The starting design is a 63-residue minibinder of three helices, modelled against a DUF2487 family protein from Jeotgalicoccus. The structures and outcomes described here are all computed predictions, with no binding measured.

Target sequence: MLYNNRDLRVLKEEIEFVDTAIVPVMNIDFDGNMLHHANNLELIQHVTVQLEKQLKGRLLITPALTIVGGNTDSLITYKDQLFEYGFKKVISLSFDAAESEGVNNIKINSIPISDMDNNMKISIINDEVKSVIKQIINVWNQ

Starting design: SLFARQTSELAATYTQETVAAMREEAENKYAAARRSGDRKAAAVLDKEVDTLALALIEIDDNN

The predicted pose of the binder on its target:
Amino acid sequence: MLYNNRDLRVLKEEIEFVDTAIVPVMNIDFDGNMLHHANNLELIQHVTVQLEKQLKGRLLITPALTIVGGNTDSLITYKDQLFEYGFKKVISLSFDAAESEGVNNIKINSIPISDMDNNMKISIINDEVKSVIKQIINVWNQ
Amino acid sequence: SLFARQTSELAATYTQETVAAMREEAENKYAAARRSGDRKAAAVLDKEVDTLALALIEIDDNN
Repeated sequence: MLYNNRDLRVLKEEIEFVDTAIVPVMNIDFDGNMLHHANNLELIQHVTVQLEKQLKGRLLITPALTIVGGNTDSLITYKDQLFEYGFKKVISLSFDAAESEGVNNIKINSIPISDMDNNMKISIINDEVKSVIKQIINVWNQ
Repeated sequence: SLFARQTSELAATYTQETVAAMREEAENKYAAARRSGDRKAAAVLDKEVDTLALALIEIDDNN
């Protein structure tokens, strides 16, 4: 499921099956690293779209959590509200460590894709997606 | 783990085409069990789909 009106209208009825929330986490600063952070944003957007497609309505992809200046307090609020809503698993998906008690963290490799041709981008995205799917399925079968 | 052994056995035993067909069938059965409210069948099929998904990734990685 994606975070939209159509999917969210049925989420409460489907929570037994859509029991995992994926929280995309972006650490950014408005400094000399903005092109690097924009590259990571493009990459994680492609990965999350593919995760939802390939795991066929077993996930909710939440809105991306943007962390500025390293403050992780909002991750705690996200997980507390997601567990209260009825999710049984909360997984943070990030380029840097984004850990909180009861949250599994899965890291994506920060690969510069913005200058690649489309075939190379697709290959890199697919490799990251495979790695993340393996880790999600391991979380589900623990 | 048992889950990892089952995945590797499927990847070693069957072709990519065969595992993809097994995954599609398991996914169709899962969707039907979910629609009918058969929670026990859905839980079993969930694990089967997971195993087949990992086996397909392992076969693809070996090519």

Helices 2 and 3 make most of the interface. Binder R34 and R39 pair with target E14 and E16, beside target F17. Binder D46 and D50 share R58 in a target loop, and binder R23 hydrogen-bonds to the backbone of target Q54. Further along helix 3, L54 and I57 lie against a target helix bearing K130, I133, K134 and I137, while binder D60 and D61 pair with its lysines. Helix 1 contributes F3, resting on target I137 and N141. This design is the first reference, the best so far, from which each variant is made and against which it is judged.

The first variant combines R34N in helix 2 with D50V in helix 3 and is computed to be strongly unfavorable. The binder can no longer be placed reliably on the target. Asparagine cannot reproduce the salt bridge to target E14, and valine offers neither a charge for target R58 nor a hydrogen bond for target N141. Either loss could be responsible.

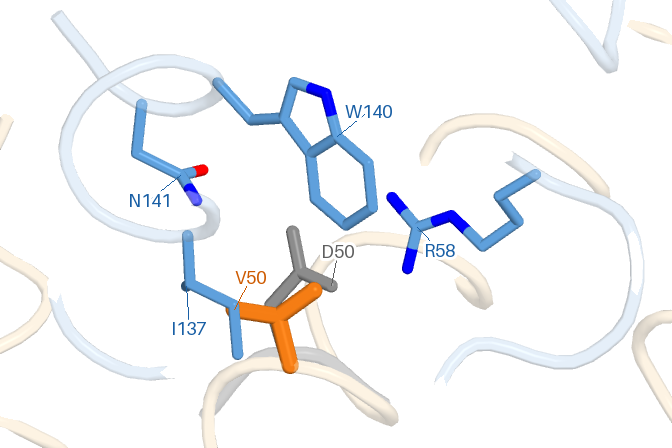
D50V near target R58, I137, W140 and N141, with the variant laid onto the reference pose; in close-ups the old side chain is gray, the new one orange and target residues blue. In every panel, a dashed line is a polar contact in that particular model; the discussion ignores those that don't recur across predictions.

D50E, alone, is computed to be strongly favorable. The glutamate keeps the contacts with target I137 and N141 and also reaches W140. It gives up the salt bridge to target R58, which now pairs with binder E27 and lies against binder Y30. The extra methylene probably lets the acid fit this surface better. This variant becomes the reference.

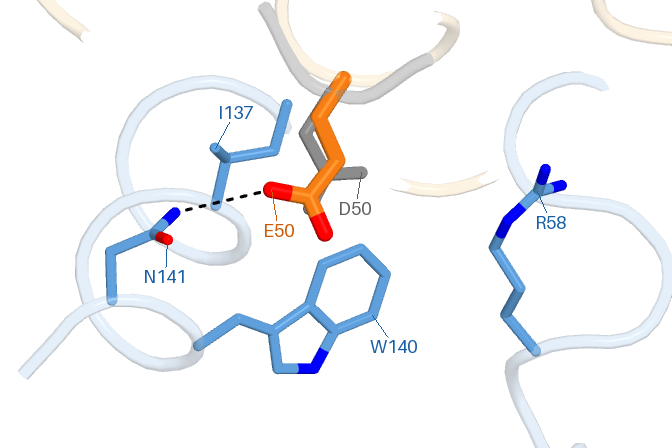
D50E among target R58, I137, W140 and N141.

E27F, in helix 2, is computed to be unfavorable. The ring lies over target K56 and G57, but the salt bridge from this position to target R58 is gone. Binder E50 takes up that arginine and binder E24 pairs with target K56, apparently without making up the difference. The loop seems to prefer a polar partner here.

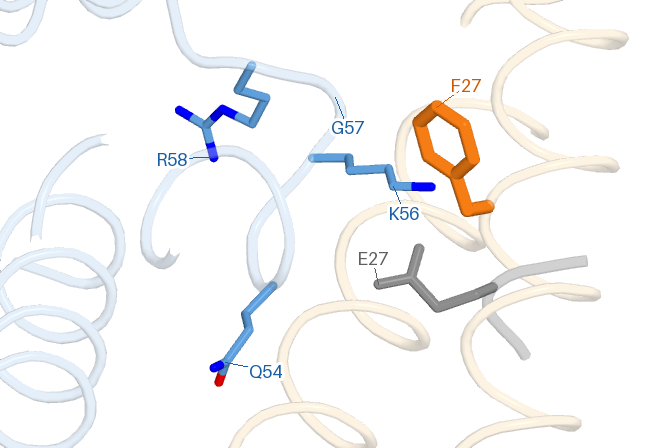
E27F beside target Q54, K56, G57 and R58.

Pairing F3A with R34L gives a computed result that is very unfavorable, with no dependable placement of the binder. Alanine removes the ring that rested on target I137. Leucine lacks the guanidinium group that engaged target E14 and the backbone of G57. The two effects cannot be separated here.

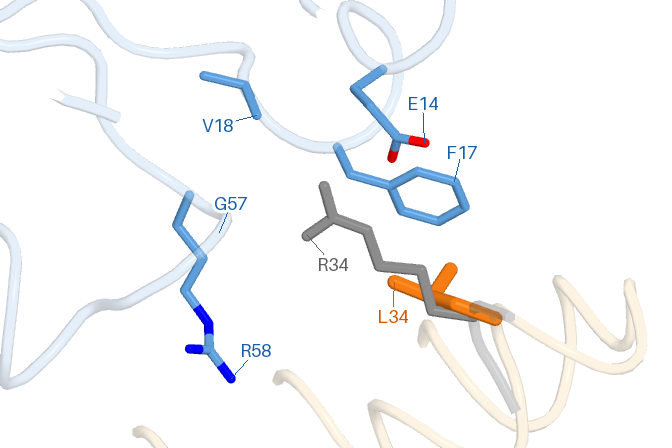
R34L, with the variant superposed on the reference pose, near target E14, F17, V18, G57 and R58.

Together, F3R in helix 1 and R23K in helix 2 are computed to be highly favorable. Binder R3 exchanges packing on target I137 for a hydrogen bond to N141, while binder K23 keeps the bond to the backbone of target Q54. Nearby, binder E27 moves from target R58 to the backbone of K56, and binder Y30 gains a hydrogen bond to the backbone of target F17. Helix 2 may be better seated, though neither substitution can take the credit alone. Both join E50 in the new reference.

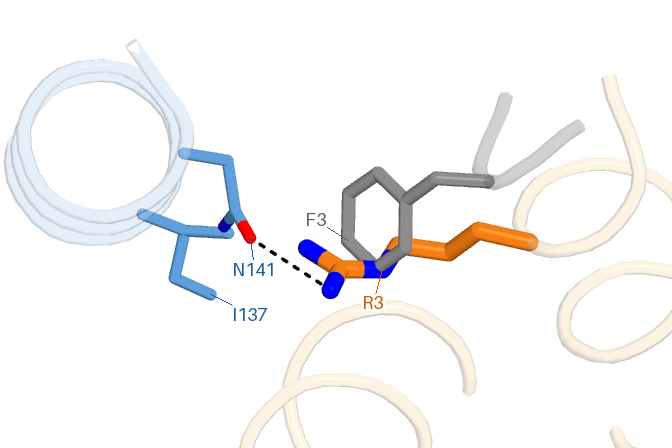
F3R next to target I137 and N141.

Against that reference, E27G is computed to be strongly unfavorable. The glutamate lay against target K56 and hydrogen-bonded to its backbone, whereas glycine makes no lasting contact. Glycine is also a poor helix former, so a looser helix 2 may add to the cost.

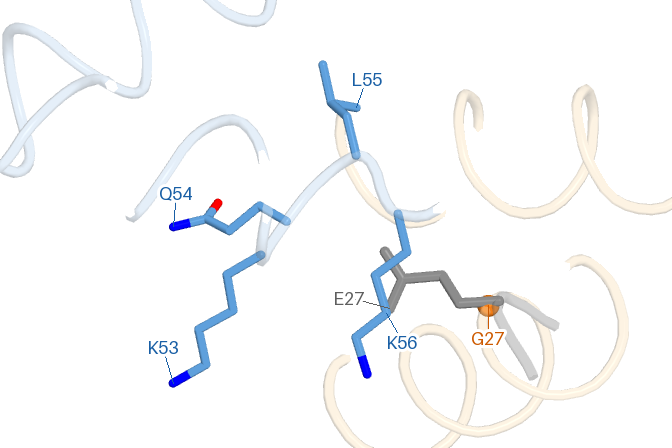
E27G opposite target K53, Q54, L55 and K56.

A variant carrying V49P and I57G, both in helix 3, is computed to be very unfavorable, and its binding mode is uncertain. Binder V49 only grazed target L55 and K56, but I57 sat against target K130, I133 and K134. Glycine removes that nonpolar surface, and a proline in mid-helix breaks backbone hydrogen bonding, so both packing and fold may suffer.

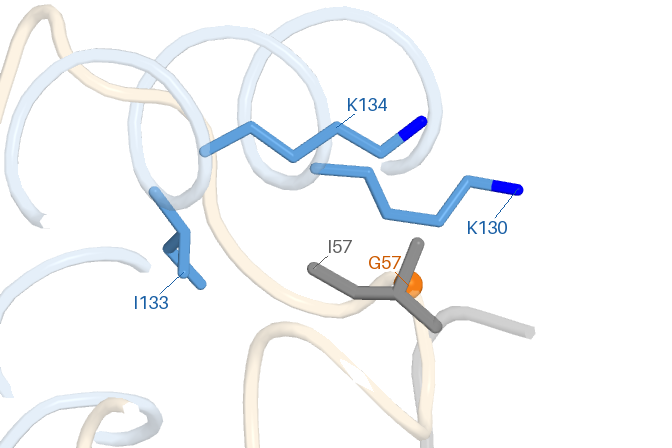
I57G, with the variant laid onto the reference pose, facing target K130, I133 and K134.

With R34L and D46G together, the computed effect is strongly unfavorable. Leucine retains only target F17 among the arginine's partners, and glycine abandons the salt bridge to target R58. Binder E27 and Y30 also lose their hydrogen bonds to the target backbone, which suggests that the disturbance spreads along helix 2.

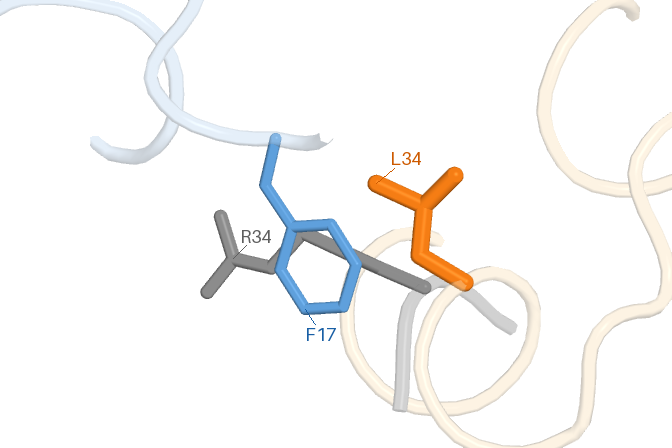
R34L beside target F17, with the reference binder laid onto the variant's pose.

Near the end of helix 3, D60Y is computed to be highly unfavorable. The aspartate had a salt bridge to target K130 and a hydrogen bond to N126. Tyrosine still touches K130 and hydrogen-bonds to target D127, but it is uncharged, and binder D61 loses its own bridge to K130. Charge pairing seems to matter more here than added surface.

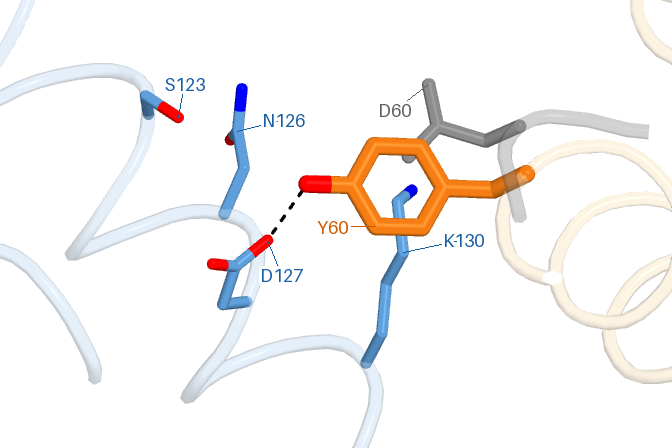
D60Y near target S123, N126, D127 and K130.

The combination of D46Q and D60S is computed to be unfavorable by a wide margin. Binder Q46 lies against target R58 and hydrogen-bonds to the backbone of F17, while binder S60 hydrogen-bonds to target K130. Neither can form a salt bridge, and the contacts of binder E27 and Y30 shift too. Neutral polar groups appear to be poor replacements for an acid at one or both sites.

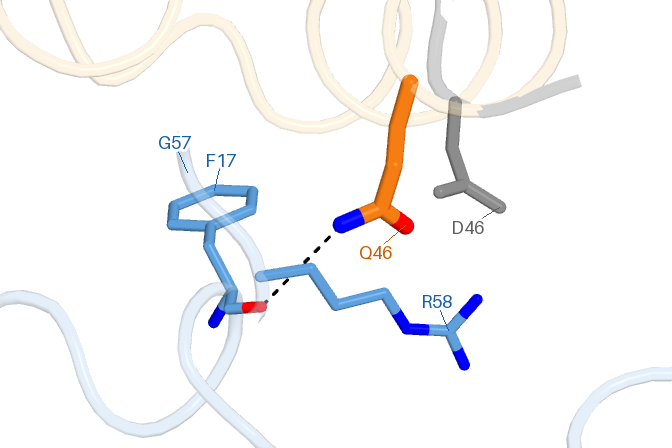
D46Q alongside target F17, G57 and R58.

E50A is computed to be strongly unfavorable. In the current reference, binder E50 spans two parts of the target, pairing with R58 in the loop while contacting I137, W140 and N141 in the helix. Alanine keeps only I137, and binder K47 also loses a hydrogen bond to target N141. Taken with the aspartate result, this suggests that both length and an acidic tip count.

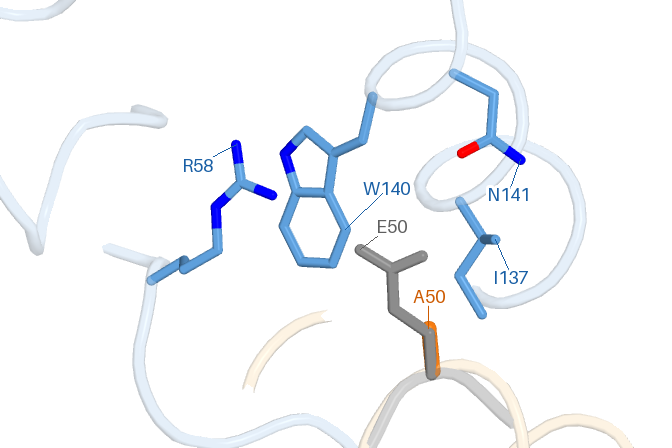
E50A amid target R58, I137, W140 and N141.

For I57Y, the computed outcome is very unfavorable, and no trustworthy arrangement of the complex emerges. Isoleucine fitted against target I133 and the flanking K130 and K134, whose long stems can act as nonpolar surface. A tyrosine ring may be too large for that space, although there are no reliable new contacts to confirm it.

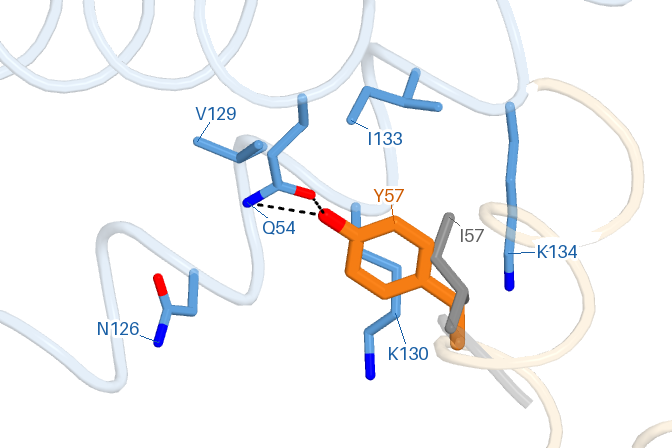
I57Y with target Q54, N126, V129, K130, I133 and K134.

Back in helix 2, K23H is computed to be highly unfavorable. Histidine fails to hold the backbone of target Q54, which both lysine and arginine reached, probably because it is shorter and stiffer. Binder E27 swings from target K56 back to R58, and binder Y30 releases the backbone of target F17.

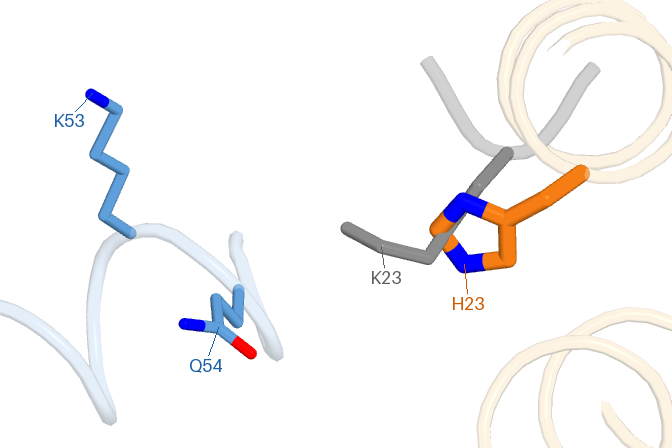
K23H near target K53 and Q54.

The single substitution R34M is computed to be strongly unfavorable. Methionine still lies against target E14 and F17, but loses the salt bridge to E14, the contact with V18 and the hydrogen bond to the G57 backbone. With other contacts unchanged, this is the clearest sign that the arginine's charged head matters.

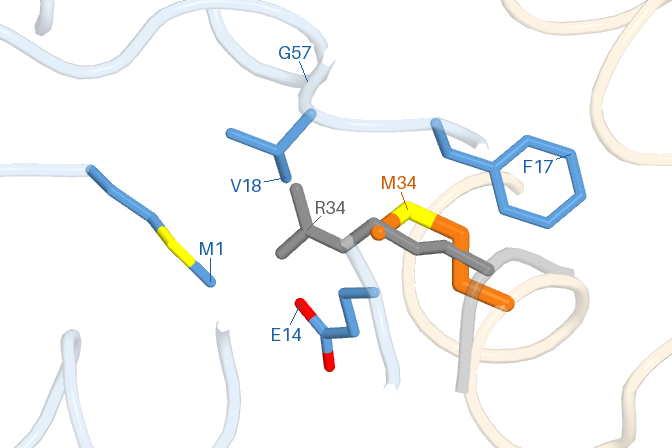
R34M surrounded by target M1, E14, F17, V18 and G57.

In helix 1, R3M is computed to be favorable. The arginine's hydrogen bond to target N141 disappears, and methionine only brushes I137 and N141. Binder K47 also comes close to target R58, a like charge, so the contacts do not explain the gain. M3 is carried forward with K23 and E50 as the reference.

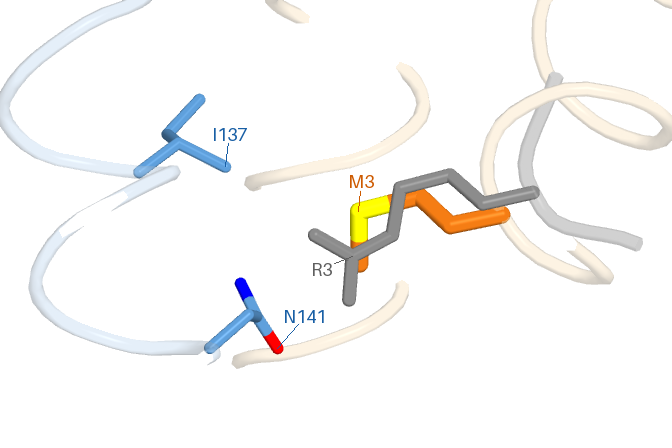
R3M beside target I137 and N141.

A42V, early in helix 3, has an unfavorable computed effect. Both side chains touch target F17, but with valine, binder E27 leaves target K56 and binder Y30 loses its bond to the F17 backbone. The branched side chain may hold the binder slightly away from the target.

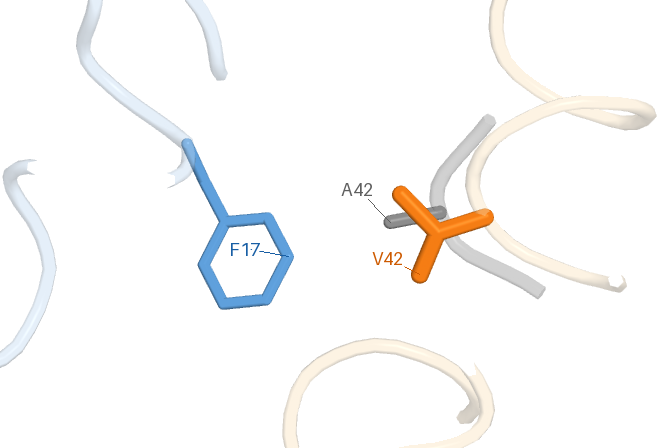
A42V against target F17.

When G37K accompanies A42V, the variant is computed to be unfavorable. The lysine, in the loop between binder helices 2 and 3, rests on target F17, which glycine hardly reached. Valine also contacts F17, and the hydrogen bond from binder Y30 is again missing. Given its effect alone, valine is the likelier cause.

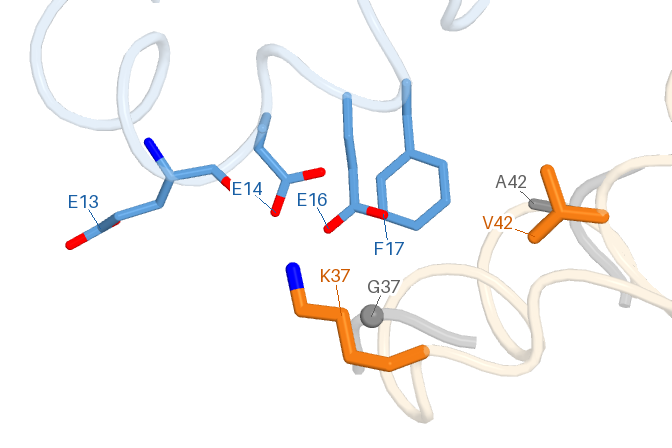
G37K and A42V near target E13, E14, E16 and F17.

By itself, G37K is computed to be roughly neutral. The lysine lies against target E13 and F17 without forming a salt bridge, and binder K47 moves away from target R58. The added contact may be too peripheral to help, or may be offset by losing a flexible loop glycine. The reference keeps G37.

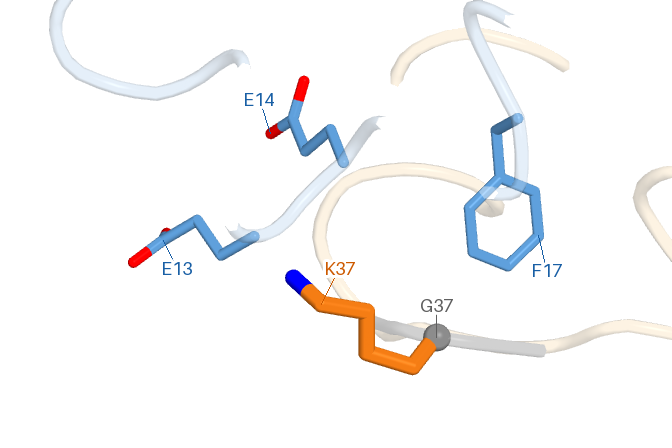
G37K beside target E13, E14 and F17.

The best design of the series carries F3M, R23K and D50E. It is computed to be far more favorable than the start, and its interface is predicted with confidence.

Final design: SLMARQTSELAATYTQETVAAMKEEAENKYAAARRSGDRKAAAVLDKEVETLALALIEIDDNN

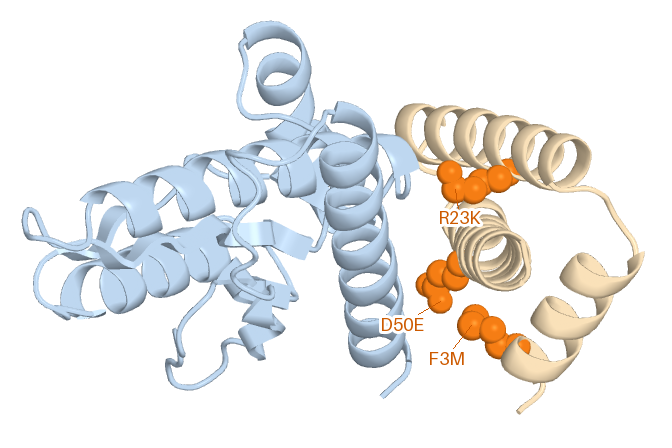
The whole final complex, with the target pale blue, the binder pale orange and the side chains that differ from the start as orange spheres.

For this target, the predictions favor a binder that matches each charged patch with a side chain of the right charge and reach. Around target E14, E16 and F17, they favor arginine at binder position 34, accompanied by R39, and alanine over valine at 42. Along the target stretch from Q54 to R58, they favor a long basic residue at binder position 23, glutamate at 27 and probably aspartate at 46, which was only changed in pairs. Binder position 50 is best served by glutamate, long enough to link target R58 with W140 and N141.

Against the target helix, the favored arrangement has isoleucine at binder position 57, next to the untested L54, and an acid at 60 facing target K130. At the edges, methionine is preferred to arginine at binder position 3, and position 37 tolerates lysine. The predictions argue against neutralizing the salt-bridging residues, putting aromatic rings at binder positions 23, 27, 57 or 60, and introducing glycine or proline into the contacting helices.